# Designing a nanobody against purine nucleoside phosphorylase

Target, purine nucleoside phosphorylase from Alphaproteobacteria: MAEPSGEPPRWTSDALGDVPHGFFGSRGGVSSGAVEGLNCGFGANDDPLAVTENRRRVVEAVLPGAPLVGPYQVHSPTAVLVEQAWPDDARPEADAVVTDRPGILLGILTADCTPVLLADREAGVVAAAHAGWRGAHGGVLESTLAAMERLGARPSRIVAAIGPTIAQPSYEVADDFRTEFTASDDRFFLEGRAGHWQFDLPGYVAARLKAGGIGRIDDLGIDTYVQEERCYSYRRATHRREPTYGRQLSVIGLP

Starting design, a nanobody, numbered sequentially along the chain: QVQLQESGGGLVQPGGSLRLSCAASGDIRIFDNVGWYRQSPGKQRELVATIEHGGGIEHVYSVKGRFTISRENAKNAWYLQMNSLKPEDTGVYYCHADHDWTPGSWGQGTQVTVSS

Backbone model:
């Protein structure tokens, strides 16, 4: 659906209350072709001016005038504190960003990996985390919670929302993938075709968050693979042999 | 910025095989995915095969089972095994590594020519 210069659609979590936030999909932007819509990633071979405009629309919808601050995502367990915006060419390598500063909009990019937005409303602390299987396995969610606690958050007050991500019915993985996990993780794997399994990435992310003692998890239950009209998906693009794919932007901030 | 370099191209008869290699100057586990594209004369660059980021996941998107992609994280390299080559497979083959926030990386290309 081509949107003129209007506000792009987004998903939100009622559990986050009035905290400015949103999980944006593929609709409501100016990109064309294989990345049609609201592509917010430069890695897609998109027109840089289109990506810039798409990001501007997201910022104006959620926290007008705020700088958009995201890390250089490298599938790591690293979370960083944000005290001020950084230049595009000086983004720290990390997969989560945390702040207690008003007027900063935190963002992370995904296309199948799990975006997590977190808040402790009483302490005034927010975070955004990019949780692919490697980052989640390596501890990015634990690092995010620890960084939030350093700013005064308490786990029992933290609410986490899980946005659009590849779901278990759509996430086929091979036996080699499973060898990275232990017997305690067996519940996240269902048998698939011979030599393959269906991995429950959002369930794994939720279990890691729950083990951290947080107060609430709101899993929106949106499968990026099946949501063809509203989400980009790396797995879907690959199955269709498409030349590239777009990236969703998920954001959270303090007024 | 990670630099990518292809090798293994050349001239081959129909039905033959080639193995392409892509060597990266840095850790390939940080990329969302790595893959191979090709460009035939007068045509747009098209995806040949891709494999997901960093771990033990291998996804082979080969043309009717003739091509196989693989990776060696310890060597910062990935490969395209091309079997049962046809004249239609002639073109320049590029390796590519994808990233969310910054433009992805491309190799310089290696020529594959399938002719009798």
């Amino acid at each position: 659906m081509a949107e003129p210069s209007g506000e792009p659609p987004r998903w939100t979590s009622d559990a986050l209350g009035d905290v400015p936030h949103g999980f944006f999909g593929s609709r409501g932007g100016v990109s064309s072709g294989a990345v049609e819509g609201l592509n917010c990633g430069f890695g897609a071979n998109d027109d840089p001016l289109a990506v810039t405009e798409n990001r501007r629309r997201v910022v104006e919808a959620v926290l007008p005038g705020a700088p958009l601050v995201g890390p250089y995502q490298v599938h790591s367990p690293t979370a960083v504190l944000v005290e001020q915006a950084w230049p595009d060419d000086a983004r720290p390598e990390a997969d989560a960003v945390v702040t207690d500063r008003p007027g900063i909009l935190l963002g992370i990019l995904t296309a199948d990996c799990t975006p997590v937005l977190l808040a402790d409303r009483e302490a005034g602390v927010v975070a955004a985390a990019h949780a692919g299987w490697r980052g989640a396995h390596g501890g990015v969610l634990e690092s995010t919670l620890a960084a939030m606690e350093r700013l005064g958050a308490r786990p029992s007050r933290i609410v986490a929302a899980i946005g659009p991500t590849i779901a278990q019915p759509s996430y086929e993985v091979a036996d080699d993938f499973r060898t990275e996990f232990t017997a305690s993780d067996d519940r996240f794997f269902l048998e698939g075709r011979a030599g393959h399994w269906q991995f429950d990435l959002p369930g794994y992310v939720a279990a890691r968050l729950k083990a951290g003692g947080i107060g609430r998890i709101d899993d929106l239950g949106i499968d990026t693979y099946v949501q063809e009209e509203r989400c980009y998906s790396y797995r879907r693009a690959t199955h269709r042999r498409e030349p590239t794919y777009g990236r969703q932007l998920s954001v959270i901030g303090l007024p | 910025q990670v630099q990518l370099q292809e090798s293994g191209g050349g001239l081959v008869q129909p039905g033959g095989s080639l193995r392409l290699s892509c060597a990266a100057s840095g850790d390939i586990r940080i990329f969302d995915n790595v893959g191979w594209y090709r460009q035939s004369p007068g045509k747009q660059r098209e995806l040949v095969a891709t494999i997901e980021h960093g771990g033990g996941i291998e996804h082979v998107y080969s043309v009717k089972g003739r091509f196989t992609i693989s990776r060696e994280n310890a060597k910062n390299a990935w490969y395209l095994q091309m079997n049962s080559l046809k004249p239609e497979d002639t073109g320049v083959y590029y390796c590519h590594a994808d990233h969310d926030w910054t433009p992805g990386s491309w190799g310089q290309g290696t020529q594959v020519t399938v002719s009798s």

Nothing here was measured: the structures, contacts and effects on binding are all computational predictions.

## 1. N33T/G104T

What happens if two threonines enter the starting design, one replacing N33 in CDR1 and the other G104 in CDR3?

Prediction: the design ranks far lower than the starting design, which stays the incumbent. N33 packs against target Y234 and hydrogen-bonds to target Y245, while G104 only grazes target G43. With both threonines, the model finds no pose it can trust. Losing asparagine's amide may cost the link to Y245, but the substitutions came together, so neither can be blamed alone.

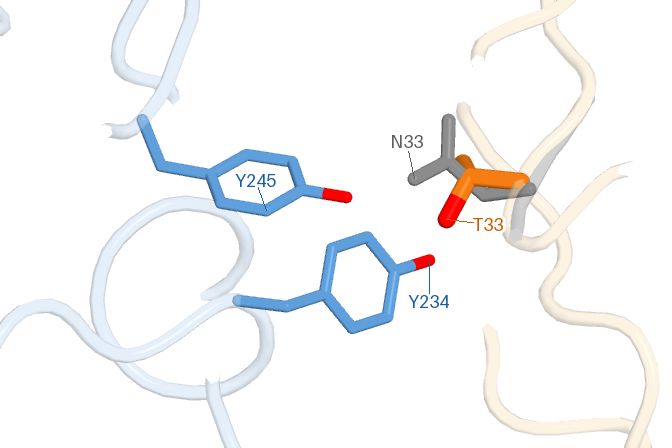
N33T beside target residues Y234 and Y245, with the variant laid onto the earlier design's pose; the old side chain is gray, the new one orange and the target's residues blue. Only one of the repeated predictions is pictured each time, with dashes for its possible hydrogen bonds; some don't hold up in repeat predictions, and the text doesn't count them.

## 2. T102V/G104A

Now take two neighboring CDR3 positions. How does the design fare with valine for T102 and alanine for G104?

Prediction: this pair comes out ahead, and both substitutions are carried forward. T102 packs on target Y72 and pairs backbone to backbone with target G43. V102 keeps the Y72 contact but loses that pairing, while A104 still makes only slight contact, now with F42 and G43. Elsewhere, W101 gains packing on target L249 and Y37 loses its packing on P243. A plausible reason is that nonpolar valine suits the aromatic face of Y72, though the pair's effects cannot be separated.

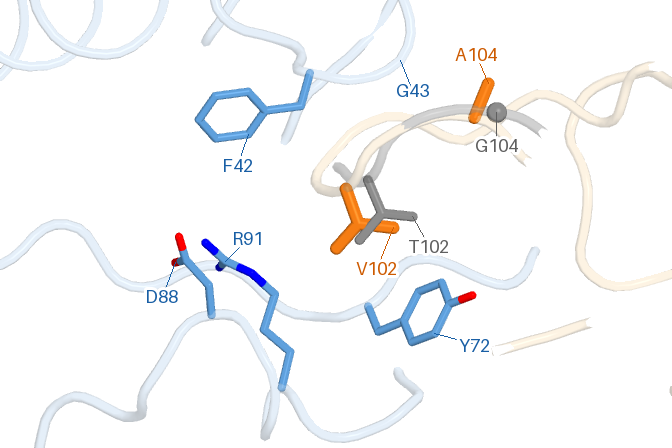
T102V/G104A, drawn with target residues F42, G43, Y72, D88 and R91.

## 3. D32Q/E52G

Can the binder exchange two acidic residues, D32 in CDR1 for glutamine and E52 in CDR2 for glycine?

Prediction: the double substitution is computed to be unfavorable, and the incumbent stands. D32 hydrogen-bonds to target H75 and packs on it; Q32 only packs. E52 packs on target Y234 and forms a salt bridge with R235, whereas G52 hardly meets Y234. N33 does gain a hydrogen bond to Y234. The lost contacts may outweigh that gain, but which substitution matters more is unresolved.

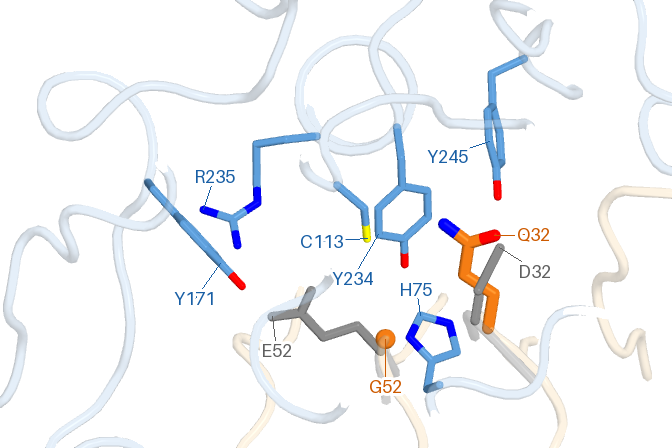
D32Q/E52G, drawn with target residues H75, C113, Y171, Y234, R235 and Y245.

## 4. D100A

What if D100, in the middle of CDR3, becomes alanine, with nothing else changed?

Prediction: D100A is predicted to improve binding, and it joins the incumbent. D100 has a salt bridge with target R247, a hydrogen bond to Q73 and packing on L109. A100 gives up the first two, yet packs on L109 and R247 and keeps its backbone pairing with F42. D32 now forms a salt bridge with R247, although H53 loses a hydrogen bond to R134 and W101 its packing on L249. A small nonpolar side chain may simply suit the surface beside L109 better than a charged one.

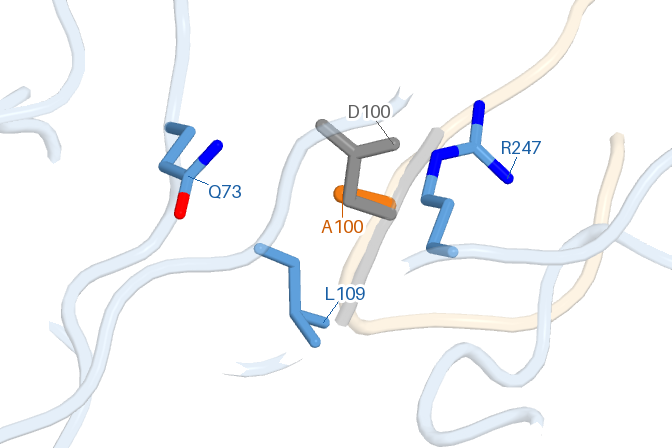
D100A, drawn with target residues Q73, L109 and R247.

## 5. G56K/D98L

How would the incumbent respond to a lysine at G56 in CDR2 together with a leucine at D98 in CDR3?

Prediction: the pair is predicted to be strongly damaging, so neither substitution is kept. G56 touches target W133 and R134 only lightly. K56 gains a salt bridge with E172 and packs on R235, but its positive charge lies close to those of R193 and R235. L98 packs on Y245 while losing D98's hydrogen bond to Y245 and salt bridge with R247. E58 gains contacts with T238 and H239, but T50 loses its packing on T238, and A100 loses its pairing with F42 and packing on R247. Unfavorable charge placement at both positions is a likely contributor.

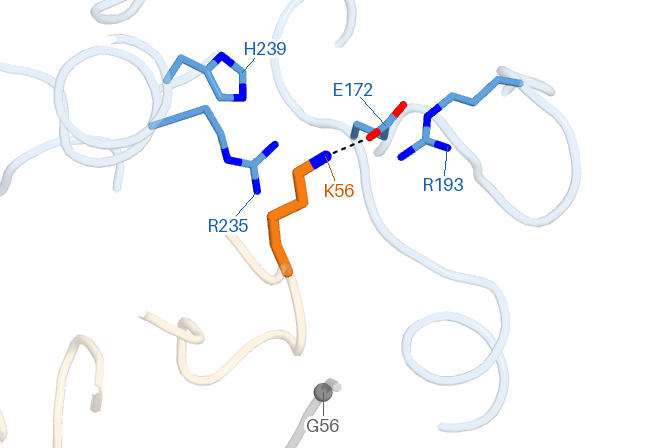
G56K, drawn with target residues E172, R193, R235 and H239, with the old binder laid onto the new pose.

## 6. F31I/G56L

Suppose the new side chains are purely hydrophobic: isoleucine for F31 in CDR1 and leucine for G56 in CDR2. Does the design hold?

Prediction: it ranks far lower, and the incumbent is unchanged. Residue 31 grazes target H75 before and after. L56 shifts from G56's light contact with W133 and R134 to equally light contact with E172 and R235. R29 gains a salt bridge with E93, but D27 is left near that same negative charge, and H99, A100 and W101 each lose a packing contact. Leucine may be a poor match for charged neighbors, though F31I could also contribute.

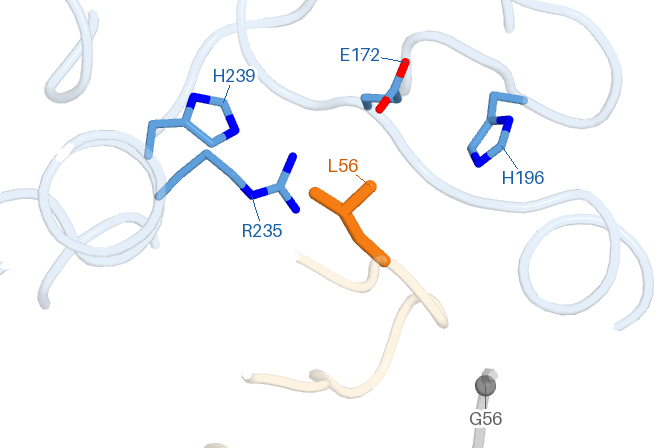
G56L, drawn with target residues E172, H196, R235 and H239, with the old binder laid onto the new pose.

## 7. A100R

Position 100 in CDR3 now holds alanine. What would a long, positively charged arginine do there?

Prediction: A100R falls far behind the incumbent, which keeps its alanine. A100 packs on target L109 and R247 and pairs through its backbone with F42; the arginine variant has no reliably predicted pose. The likely problem is bulk combined with a positive charge introduced beside R247.

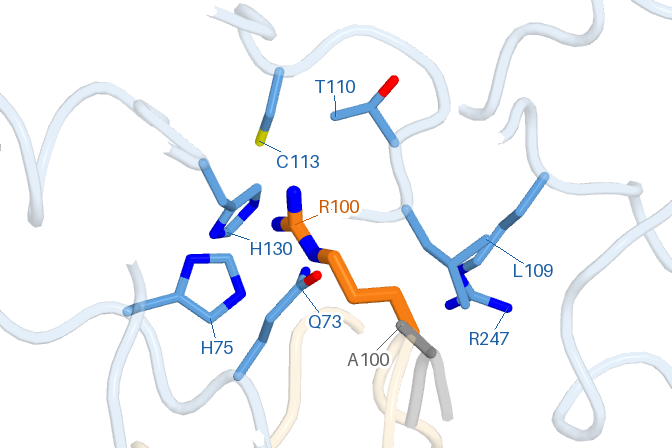
A100R, drawn with target residues Q73, H75, L109, T110, C113, H130 and R247, with the variant laid onto the earlier design's pose.

## 8. G56L/A100V

Is a milder enlargement at position 100, alanine to valine, acceptable when G56 in CDR2 also becomes leucine?

Prediction: the combination is computed to be highly unfavorable, and the incumbent remains. Again the model settles on no dependable pose, so there are no new contacts to compare. Valine's extra bulk may crowd the place where A100 meets L109 and R247, but G56L could equally be responsible.

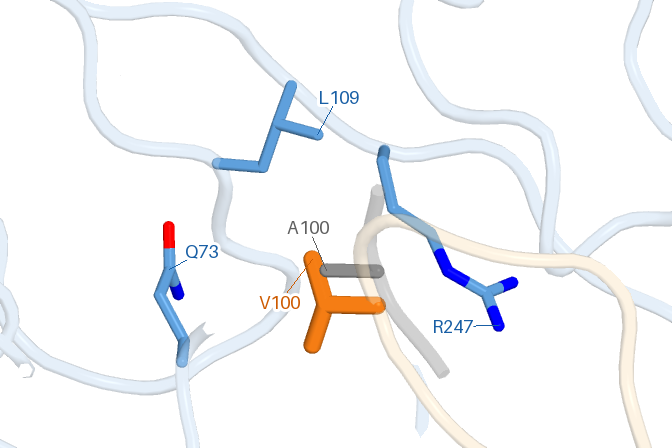
A100V, drawn with target residues Q73, L109 and R247.

## 9. D32E

What does one extra carbon do at position 32 in CDR1, where glutamate replaces aspartate and the charge stays the same?

Prediction: D32E is predicted to impair binding, so D32 stays. Both side chains form a salt bridge with target R247, but only D32 also hydrogen-bonds to H75. W101 regains packing on L249, while T50 loses T238 and A100 loses R247. The longer side chain probably fits less well here, even with its charge preserved.

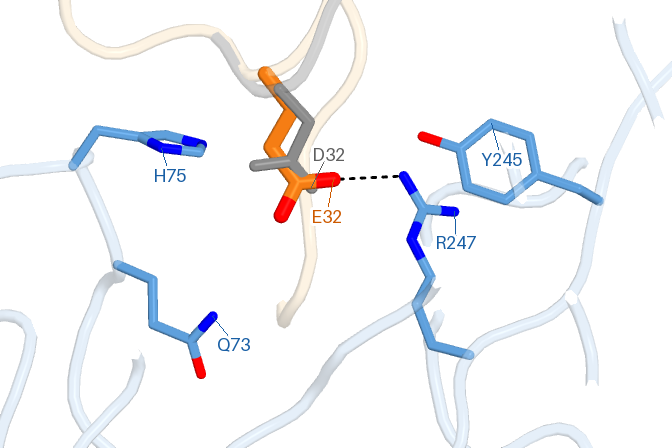
D32E, drawn with target residues Q73, H75, Y245 and R247.

## 10. N33H/G54Y

Would larger aromatic side chains help, with histidine for N33 in CDR1 and tyrosine for G54 in CDR2?

Prediction: the design comes out behind, and the incumbent is retained. H33 keeps N33's packing on target Y234 and hydrogen bond to Y245, and adds packing on Y245. Y54 packs on W133 and R134, where G54 only brushed R134. Contacts are gained, not lost, so they do not explain the lower rank.

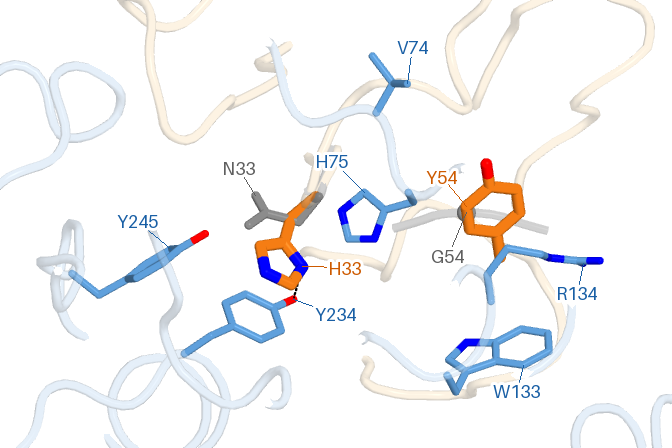
N33H/G54Y, drawn with target residues V74, H75, W133, R134, Y234 and Y245.

## 11. D98F/W101E

In CDR3, what if an acid becomes aromatic and an aromatic becomes acidic, through phenylalanine at D98 and glutamate at W101?

Prediction: this swap of chemistries is computed to be unfavorable, and the incumbent holds. F98 packs on target T244 and Y245 but loses D98's hydrogen bond to Y245 and salt bridge with R247. W101 packs across R55, L68, G70, Q73, R91, G107, I108 and L109, and its side chain hydrogen-bonds to Q73 and the backbone of P71. E101 has salt bridges with R55 and R91, but packs only on R91 and L109. Small gains by L47, E58 and A100 do not offset this in the ranking. Glutamate is probably too small and polar to replace tryptophan's broad contact, though D98F may share the blame.

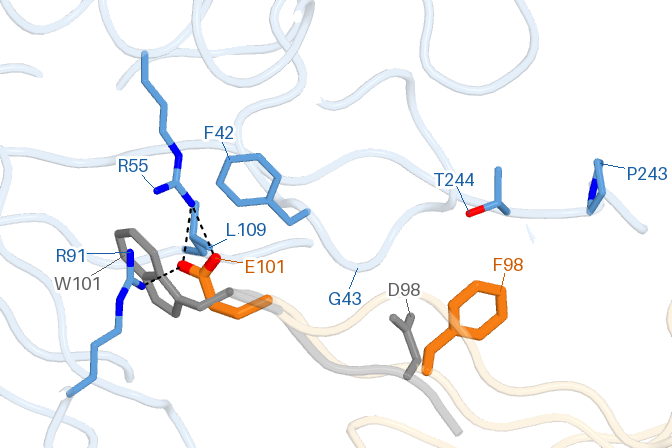
D98F/W101E, drawn with target residues F42, G43, R55, R91, L109, P243 and T244.

## 12. I30S/G54D

What is the effect of serine for I30 in CDR1 and aspartate for G54 in CDR2?

Prediction: the pair is predicted to be advantageous, and both substitutions enter the incumbent. S30 still packs on target V74, as I30 did. D54 packs on W133 and R134, forms a salt bridge with R134, and hydrogen-bonds to W133 through its backbone. The new negative charge beside R134 is a likely benefit, although I30S is not tested separately.

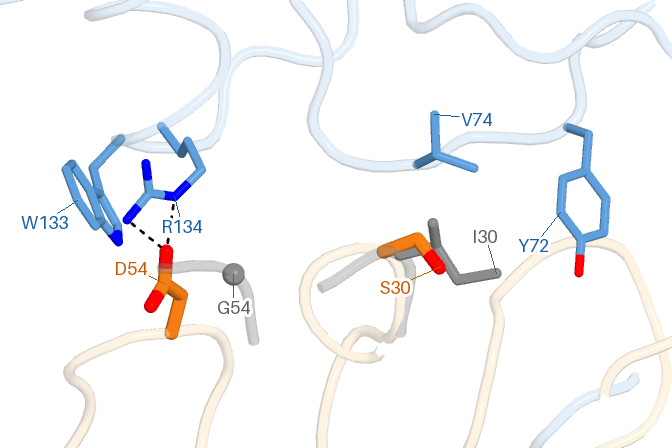
I30S/G54D, drawn with target residues Y72, V74, W133 and R134.

## 13. D32Y/D54V

Can the incumbent do without two aspartates, with tyrosine at D32 in CDR1 and valine at D54 in CDR2?

Prediction: the design ranks far behind, and both aspartates stay. Y32 packs on target H75 and C113 but has neither D32's hydrogen bond to H75 nor its salt bridge with R247. V54 merely skims W133, losing the salt bridge with R134. W101 gains packing on P71, and A100 loses it on R247. Removing two negative charges that face arginines is a reasonable explanation for the pair.

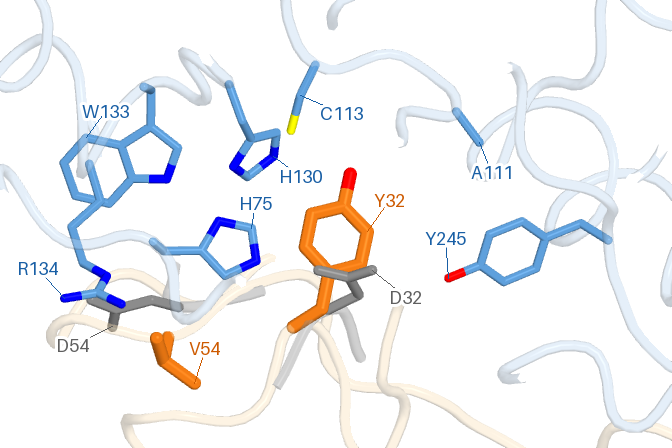
D32Y/D54V, drawn with target residues H75, A111, C113, H130, W133, R134 and Y245.

## 14. E52A/H99R

What if E52 in CDR2 is cut back to alanine while H99 in CDR3 is extended to arginine?

Prediction: the double substitution ranks higher, and both changes are adopted. A52 keeps E52's packing on target Y234 but not its salt bridge with R235. R99 packs on Y72 and hydrogen-bonds to it, giving up H99's contacts with Q73. H53 gains a backbone hydrogen bond to W133, and E58 a salt bridge with R241. D54 now forms a salt bridge with R235, which may compensate for E52's lost charge. The contribution of each substitution remains unknown.

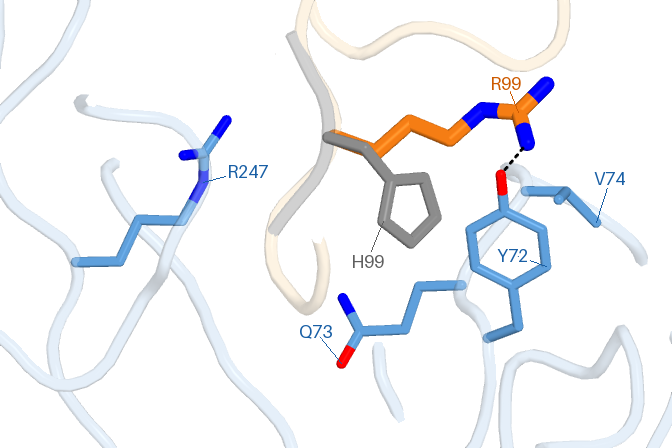
H99R, drawn with target residues Y72, Q73, V74 and R247.

## 15. R99I/W101F

Does CDR3 still work with isoleucine at R99 and phenylalanine, a smaller aromatic, at W101?

Prediction: the pair is predicted to be severely damaging, and the incumbent survives. R99's hydrogen bond to target Y72 and W101's wide packing, which now includes L249, are both at stake, and no convincing pose emerges. Phenylalanine probably cannot fill tryptophan's space, but R99I may also matter.

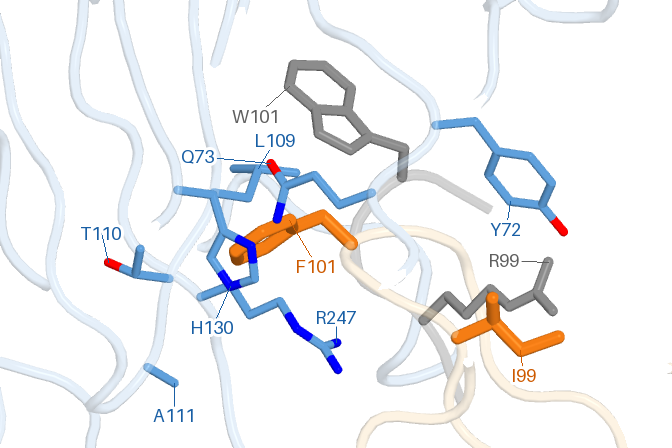
R99I/W101F, drawn with target residues Y72, Q73, L109, T110, A111, H130 and R247, with the variant laid onto the earlier design's pose.

## The best design

The last incumbent is the best design overall, and it is predicted to rank far above the start. It carries I30S, E52A, G54D, H99R, D100A, T102V and G104A.

Final design: QVQLQESGGGLVQPGGSLRLSCAASGDIRSFDNVGWYRQSPGKQRELVATIAHDGGIEHVYSVKGRFTISRENAKNAWYLQMNSLKPEDTGVYYCHADRAWVPASWGQGTQVTVSS

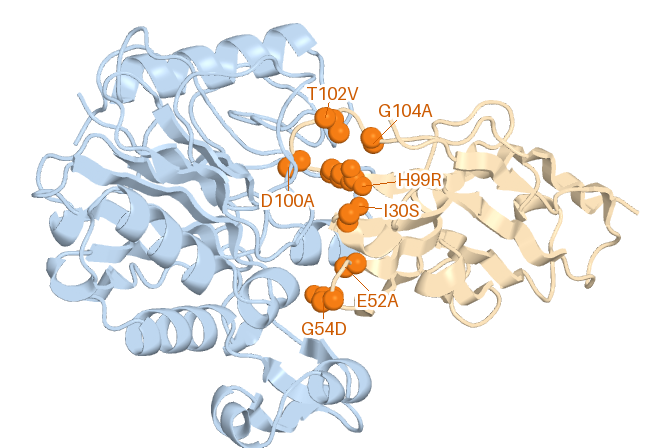
The whole final complex, with the target pale blue, the binder pale orange, and the side chains that differ from the start shown as orange spheres.

## What this target wants from a binder

The predictions favor a large aromatic anchor at the binder's position 101. W101 spans target residues from R55 to L249, and both replacements, glutamate and phenylalanine, fell behind, though each had a partner. Beside it, position 100 favors a small nonpolar side chain: alanine beat aspartate and arginine in single substitutions, while valine lost only in company.

The target's arginines favor well-placed negative charge. D32 serves H75 and R247, and even glutamate alone ranked lower there. D98 serves Y245 and R247; leucine and phenylalanine both lost, in pairs. D54 arrived in a winning pair and ends up facing R235, Y171 and F177. Acid is not needed everywhere, since A52 is tolerated alongside R99.

Near Y72, the predictions favor V102 and R99, each credited only as part of a pair. N33 is best left in place, as threonine and histidine both lost with partners. G56 is also best kept: lysine and leucine there appeared only in designs that fell far behind, though never alone.

Above all, avoid bulk or positive charge at position 100, and avoid trading W101 or the aspartates at 32 and 98 for side chains that merely add other contacts. More contacts did not always mean a better predicted rank.